A protein surface that mixes hydrophobic and charged side chains poses a double problem: a binder has to cover the nonpolar parts without stranding the nearby charges away from water. The site considered here, on peptidase M52 from Phytohabitans, is a largely helical surface of this kind, with leucine and valine among acidic residues and arginines.

Target sequence: MSAVVIGVGNAYRRDDGVGPAVVARLGSHQLPGVRLVDCDGETGRLLELWRDADVVVIVDAVRVRHPQPGRVHRRSLDRPTFRGRPASSHGADLGDAVELARVLGRLPRLLLLYAVEVADTSFGIGLSPAVDAAADQLTTEVVATLRARVSA

Starting design: NKIIRLIEEVLDEIIFFIRIFRKRRKEKGDKGAKEDEKQGKEFLKRLLRIARKYKRKKGKGDKKTEKKFEKELIRLLKEIARFVREKAKAAKKQ

The two are predicted to dock like this:
């Protein structure tokens, strides 16, 4: 079984870097069979990255009207009833990718979205304290998920 | 399924196109590559529209309808291929 973790976002835009931050932190764990990749979330790139993956994990930021920074939304995008645009900063491109993959019969067996609520996406490097803490907790959660799903 | 294979072929060409021009924009600062990358996203949007129509009409079994989708996909594929060839030619002349 193979897996890929895709960190979506821009590390030079404060909390918009939460995806890449989780990917970077996962790099210090031993995860055989797991690819760790950053990307800008574009539809074609997403489809390319998950083409041959059995398990796909996507980590992205999300902006909501009244944010609780660091709050994590968890979505399974592989379900047959999922439709439309997932709530994340790159939800439109991700939704298009899922739609095409479904038509092609090429959805991963498991396609998980972790969207972290953010507030500060100004220019700059570094996560706010709440988002930084969420990135650490997500890293632990993703390691556990991958070890359970890849070894099964 | 012939229509699914054609959608996949068109998608593969679009991904290849976008990858080439994104690489040129990042490595070489080619301003024209930004516009070509935008064109690739437009091709993807057209493919998505065709795929949506096919999914909605799937199961009707009409040969005329399937032939129509085939023609649309082949025309799109040829258009992308022509665009790539023309851009490769222009790059060689420099």
């Amino acid at each position: 079984m193979s897996a890929v973790v895709i960190g979506v976002g821009n590390a030079y835009r404060r909390d918009d870097g939460v995806g890449p931050a989780v990917v970077a932190r996962l790099g210090s764990h031993q995860l055989p069979g797991v690819r760790l990749v950053d990307c800008d979330g574009e539809t074609g790139r997403l489809l390319e990255l998950w083409r041959d993956a059995d398990v796909v994990v996507i980590v992205d930021a999300v902006r909501v009207r009244h944010p609780q920074p660091g709050r994590v939304h968890r979505r399974s995008l592989d379900r047959p009833t999922f439709r439309g645009r997932p709530a994340s900063s790159h939800g439109a491109d991700l939704g298009d990718a899922v739609e095409l993959a479904r038509v092609l019969g090429r959805l991963p067996r498991l396609l998980l979205l972790y969207a972290v609520e953010v507030a500060d996406t100004s220019f700059g490097i570094g996560l706010s304290p709440a988002v930084d803490a969420a990135a650490d907790q997500l890293t632990t959660e993703v390691v556990a998920t991958l070890r359970a799903r890849v070894s099964a | 399924n012939k229509i699914i294979r054609l959608i996949e072929e068109v998608l593969d060409e679009i991904i290849f196109f976008i990858r080439i021009f994104r690489k040129r924009r990042k490595e070489k600062g080619d301003k024209g590559a930004k516009e070509d990358e935008k064109q690739g996203k437009e091709f993807l949007k057209r493919l998505l529209r065709i795929a949506r129509k096919y999914k909605r009409k799937k199961g009707k079994g009409d040969k005329k309808t399937e032939k129509k989708f085939e023609k649309e996909l082949i025309r799109l594929l040829k258009e992308i291929a022509r665009f790539v060839r023309e851009k490769a030619k222009a790059a060689k002349k420099q």

The binder was a 94-residue helical miniprotein whose first two helices faced the target. All structures and effects on binding described here came from computation, and none was measured. Each round edited the best design so far, called the parent.

## Round 1: I4V/L48M

Binder Ile4 lay against target Val103 and Leu104, and binder Leu48 against target Asp96, Glu99 and Leu100. With I4V/L48M, predicted affinity fell, and the parent was kept. The variant could not be placed reliably, so its contacts were unknown. Valine shortens a hydrophobic side chain and methionine adds flexibility; either might have loosened the fit.

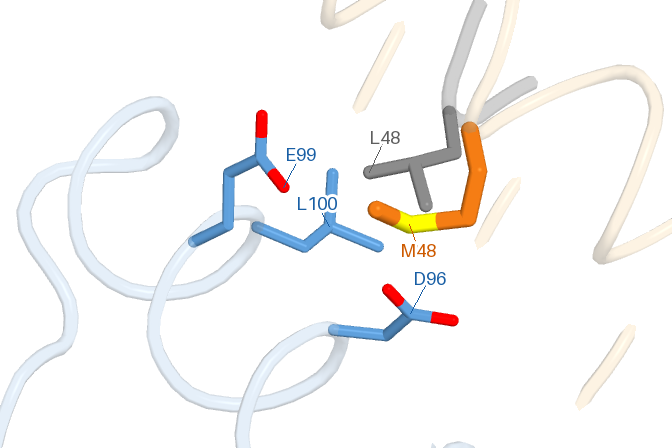
L48M near target Asp96, Glu99 and Leu100, with the old side chain gray, the new one orange and target residues blue. Dashes in these pictures mark polar contacts in a single prediction; the discussion ignores those that don't recur across predictions.

## Round 2: E8R/I15E/L48Q

In the parent, Glu8 formed a salt bridge with target Arg106, Ile15 rested on target Gly44, and Leu48 covered target Leu100 and its acidic neighbors. Predicted binding was much weaker after E8R/I15E/L48Q, which was discarded. No trustworthy pose emerged. Arginine facing arginine could have been repulsive, and the other edits put polar groups where hydrocarbon had been packed, but their effects could not be separated.

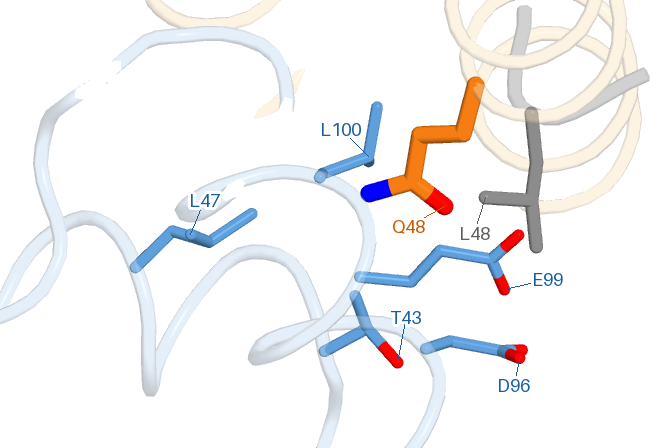
L48Q laid onto the earlier design's pose, near target Thr43, Leu47, Asp96, Glu99 and Leu100.

## Round 3: I4L/E8Y/R52Y

Binder Ile4 touched target Val103 and Leu104, while binder Glu8 paired with target Arg106 and binder Arg52 with target Asp96 and Glu99. I4L/E8Y/R52Y was predicted to weaken binding greatly and was dropped. The binding mode was again uncertain. Tyrosine cannot supply either charge, so lost ion pairs were a plausible cause, although the reshaped side chain at position 4 may have contributed.

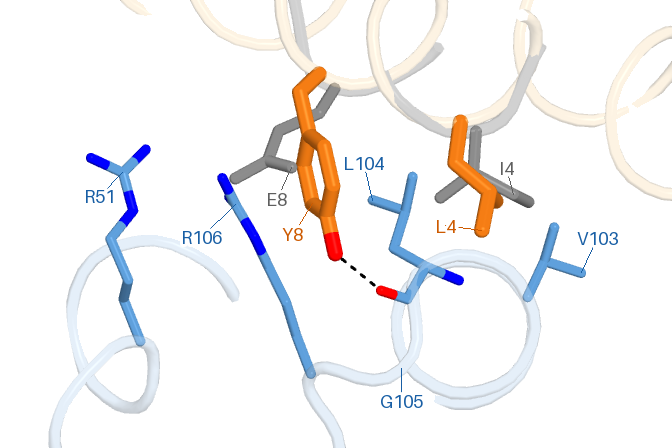
E8Y and I4L beside target Arg51, Val103, Leu104 and Arg106.

## Round 4: I15L/I18Q/A33G

Binder Ile15 sat on target Gly44, binder Ile18 grazed target Glu42, and binder Ala33 had no steady target contact. Predicted affinity rose with I15L/I18Q/A33G, and this became the parent.

Leu15 kept Gly44 and also reached target Glu48, while Gln18 only brushed Gly44 and Gly33 stayed clear. Binder Arg22 switched its salt bridge from target Glu42 to Glu48, coming near the like-charged target Arg45, and binder Lys41 settled against Glu42. Leucine branches farther from the backbone than isoleucine, which may have suited the space over a glycine, but no edit was tested alone.

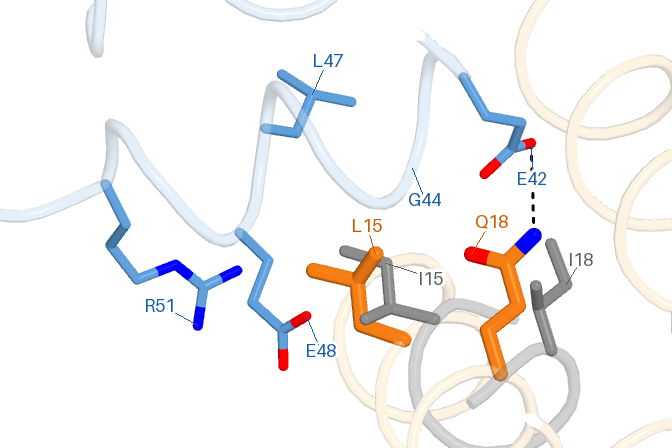
I15L and I18Q near target Glu42, Gly44, Leu47, Glu48 and Arg51.

## Round 5: L44I/K55V

L44I/K55V changed binder Leu44, which lay on target Thr43, and binder Lys55, which made only glancing contact with target Val103. Predicted binding was stronger, and both edits were carried forward.

Ile44 retained Thr43, and Val55 packed against Val103. Contact with target Leu100 passed from binder Leu11 to binder Leu47. A compact hydrophobic group probably matched Val103 better than a long, charged lysine, though the gain belonged to the pair.

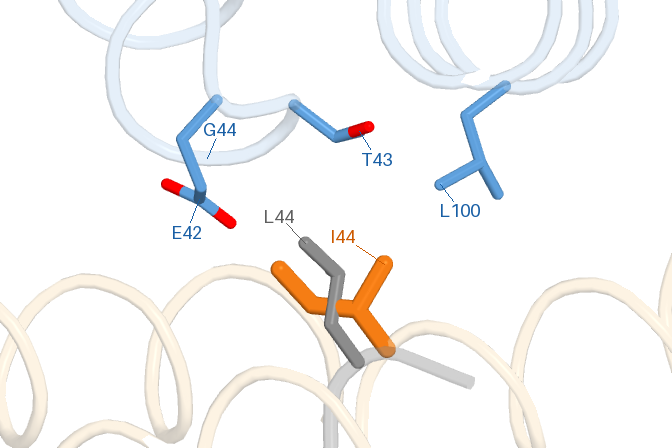
L44I among target Glu42, Thr43, Gly44 and Leu100.

## Round 6: E42K/F69L

Neither the binder's own Glu42, in helix 2, nor its Phe69, in helix 3, touched the target consistently. E42K/F69L made the design more likely to bind, by the model, and it became the parent. Both new residues also stayed off the target, and binder Ile4 lost contact with target Leu104. The contacts did not explain the gain; a more positive binder might have suited this acid-rich site.

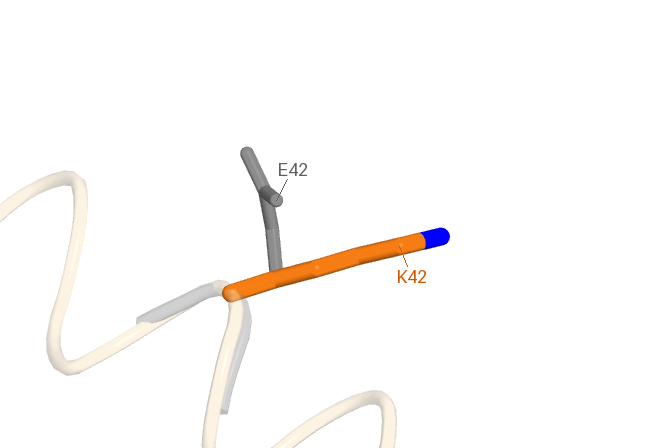
E42K on the binder, with no target residue close enough to be drawn.

## Round 7: I7A/E8Q/L15Y

Binder Ile7 touched target Leu104, binder Glu8 packed and paired with target Arg106, and binder Leu15 covered target Gly44. After I7A/E8Q/L15Y, predicted affinity was essentially unchanged, so the parent stayed.

Ala7 still reached Leu104. Gln8 remained against Arg106 and hydrogen-bonded to the Leu104 backbone. Tyr15 spread across target Leu47, Glu48 and Arg51 and hydrogen-bonded to the Leu47 backbone. However, the salt bridges from binder Asp12 to Arg51 and from binder Arg19 to Glu48 disappeared, along with the one at position 8. New packing and hydrogen bonds may have roughly offset the lost ion pairs.

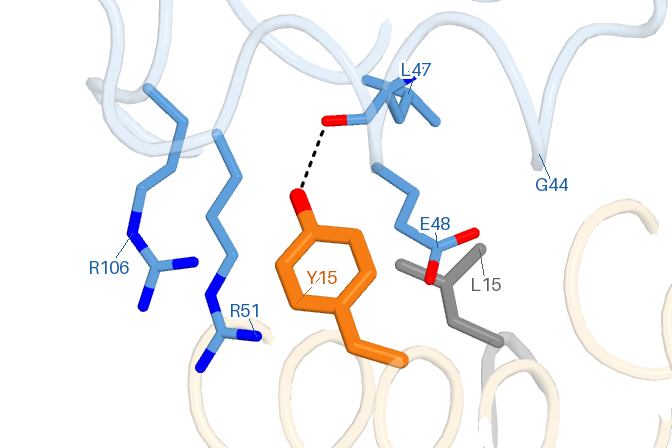
L15Y near target Gly44, Leu47, Glu48, Arg51 and Arg106.

## Round 8: E8I

E8I alone replaced the binder glutamate that lay along target Arg106 and formed a salt bridge with it. Predicted affinity was lower, and Glu8 was retained.

Ile8 packed on target Leu104 instead, and binder Arg19 came near the like-charged target Arg51. The added hydrophobic contact apparently did not repay the loss of Arg106. Gln8, in the previous round, had at least stayed against that arginine and could hydrogen-bond, which suggested a preference for a polar side chain here.

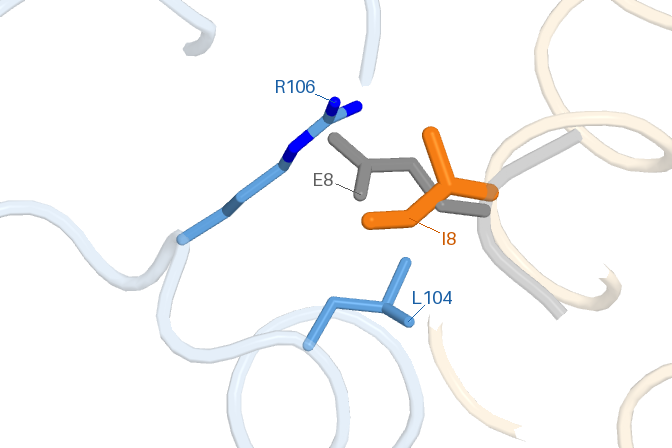
E8I beside target Leu104 and Arg106.

## Round 9: F83E

Binder Phe83, in helix 3, had no lasting contact with the target. The single edit F83E was predicted to strengthen binding and entered the parent. Glu83 made no steady contact either, but binder Ile4 regained target Leu104 and binder Val55 firmed up against target Val103. The effect was presumably indirect, perhaps a small change in how the helices sat together.

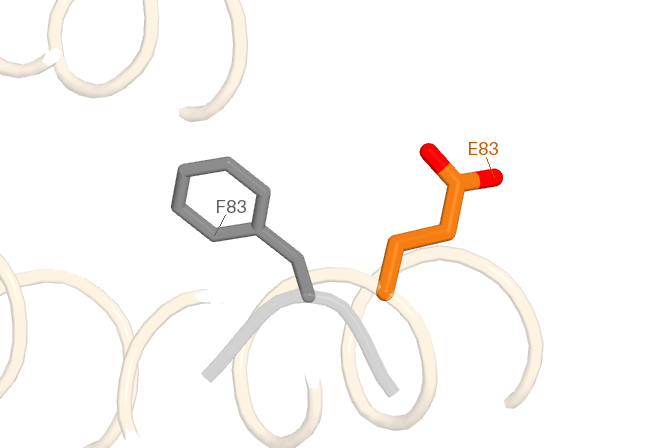
F83E, with the old binder laid onto the new pose and no target residue close enough to be drawn.

## Round 10: L11Y/R22Y

Binder Leu11 now lay against target Leu47 and Leu100. Binder Arg22 formed salt bridges with target Glu42 and Glu48 while resting against target Arg45. With L11Y/R22Y, predicted affinity fell sharply, and the parent stood.

Tyr11 touched Leu47 and target Leu104 and hydrogen-bonded to the Leu47 backbone, but left Leu100. Tyr22 kept only Arg45. Binder Ile4 and Val55 both came away from target Val103, and Ile4 from Leu104 too. The bulky ring at position 11 may have pried this patch apart, and the missing charge at 22 could have added to the cost.

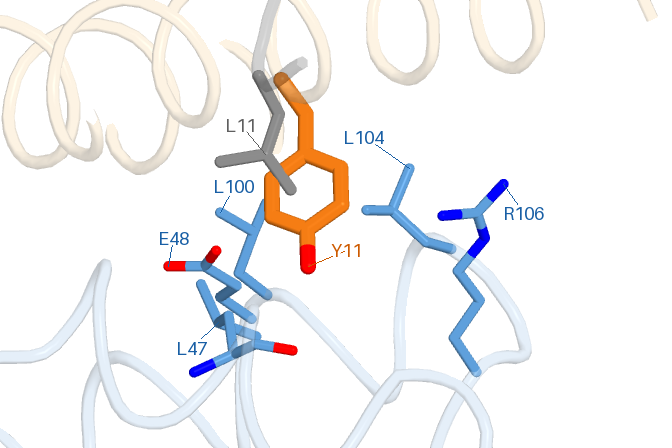
L11Y among target Leu47, Glu48, Leu100, Leu104 and Arg106.

## Round 11: I7R/E8F/R22K

In the parent, Ile7 touched target Leu104, Glu8 paired with target Arg106, and Arg22 bridged target Glu42 and Glu48. I7R/E8F/R22K left the design far less likely to bind, by the model, and was set aside. Without a dependable pose, the cause could only be inferred. Arg7 would bring a charge to a hydrophobic contact, Phe8 could not form an ion pair, and Lys22 would offer fewer hydrogen-bond donors than arginine.

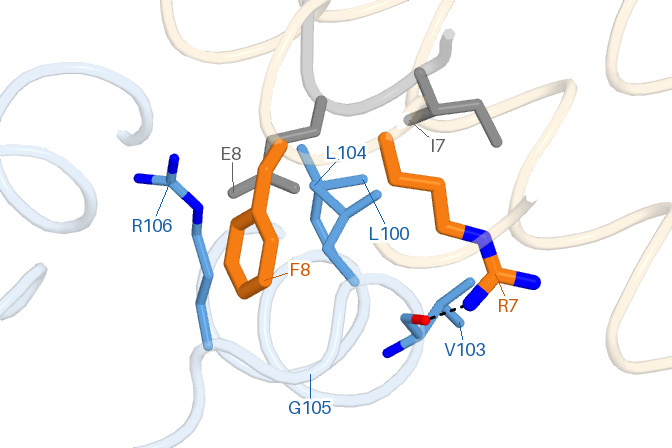
E8F and I7R near target Leu100, Val103, Leu104 and Arg106.

## Round 12: N1D/K64G

N1D/K64G altered the binder's terminal Asn1 and its helix 3 residue Lys64, neither of which steadily touched the target. Predicted binding was about as strong as before, and the edits were not kept. Asp1 and Gly64 likewise stayed out of the interface, consistent with the lack of effect.

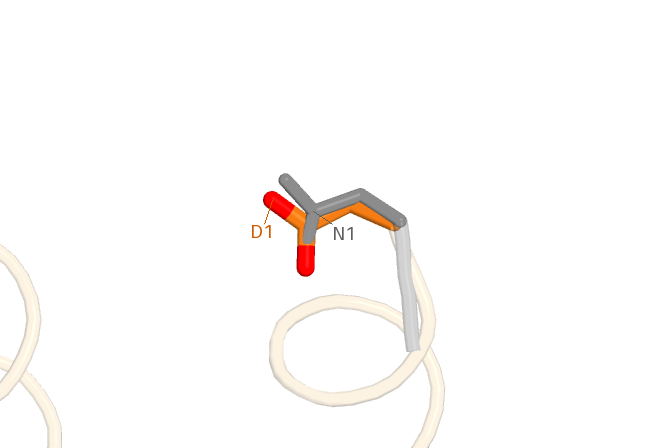
N1D, with no target residue near enough to be drawn.

## Round 13: L11I/L48I

Binder Leu11 contacted target Leu47 and Leu100, and binder Leu48 contacted target Asp96, Glu99 and Leu100. Predicted affinity was much lower for L11I/L48I, so both leucines remained.

Ile48 had the same partners, but Ile11 kept only Leu47. Binder Ile4 lost target Val103 and binder Arg22 lost its bridge to target Glu48, while binder Ile44 and Lys45 moved against Asp96 and binder Glu8 against target Leu104. Because these residues are isomers, shape was the likely issue: branching next to the backbone, at either position, may have shifted the helices on the target.

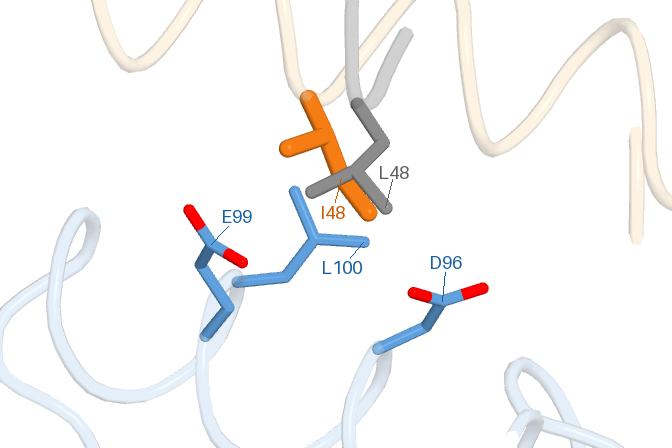
L48I against target Asp96, Glu99 and Leu100.

## Round 14: R49Q

Binder Arg49, next to Leu48 in helix 2, had no regular partner on the target. R49Q left predicted affinity about level and was not adopted. Gln49 found no partner either, so this particular charge seemed dispensable.

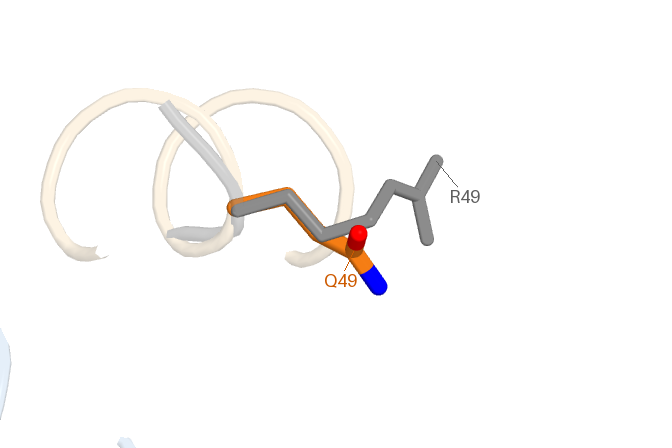
R49Q, with no target residue within drawing range.

## Round 15: K41R

K41R replaced a binder lysine that packed against target Glu42. Predicted binding was neither clearly stronger nor weaker, and Lys41 stayed. Arg41 only skimmed Glu42, suggesting that close packing mattered little here, at least while the charge was preserved.

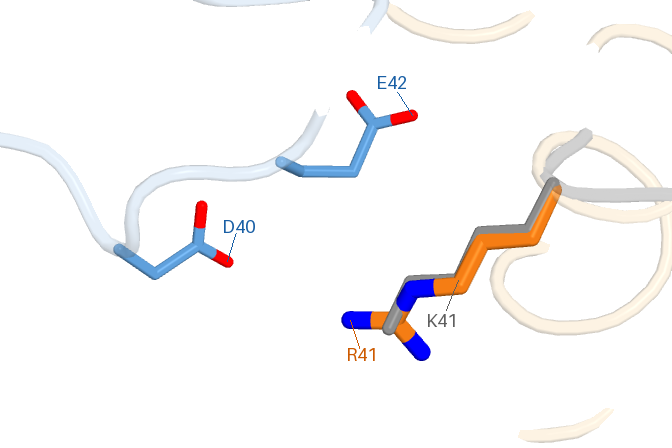
K41R near target Asp40 and Glu42.

## The resulting design

The best design was the parent from round 9, carrying I15L/I18Q/A33G/E42K/L44I/K55V/F69L/F83E. Its predicted binding was far stronger than that of the start, and its interface was modelled with confidence.

Final sequence: NKIIRLIEEVLDEILFFQRIFRKRRKEKGDKGGKEDEKQGKKFIKRLLRIARKYVRKKGKGDKKTEKKLEKELIRLLKEIAREVREKAKAAKKQ

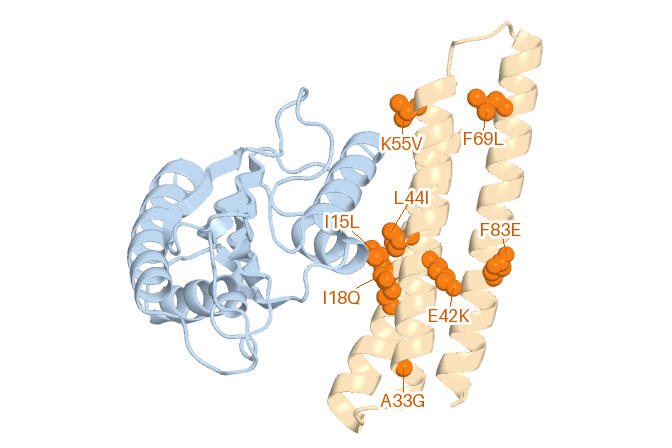
The whole final complex, with the target pale blue, the binder pale orange and side chains that differ from the start as orange spheres.

## What this target wants from a binder

The predictions favored an aliphatic center. Binder Ile4, Ile7, Ala51 and Val55 covered the patch formed by target Val103 and Leu104, while binder Leu11 and Leu48 met over target Leu100, with Leu11 also reaching target Leu47. Binder Leu15 and Ile44 covered target Gly44 and Thr43. Every variant that replaced Ile4, Leu11 or Leu48 had weaker predicted binding, though always with other edits present.

Around this center, the model favored complementary charges: acids at binder positions 8 and 12 for target Arg106 and Arg51, arginines at 19 and 22 for target Glu48 and Glu42, and Lys45 and Arg52 for target Asp96 and Glu99. Binder Gln18 added a hydrogen bond to Glu42. Of these positions, only 8 was tested alone.

The predictions argued against a hydrophobic residue at position 8, against reshaping the leucines at 11 and 48, and against giving up salt bridges without compensation. They also favored some changes away from the interface, such as F83E, that direct contacts alone would not have suggested.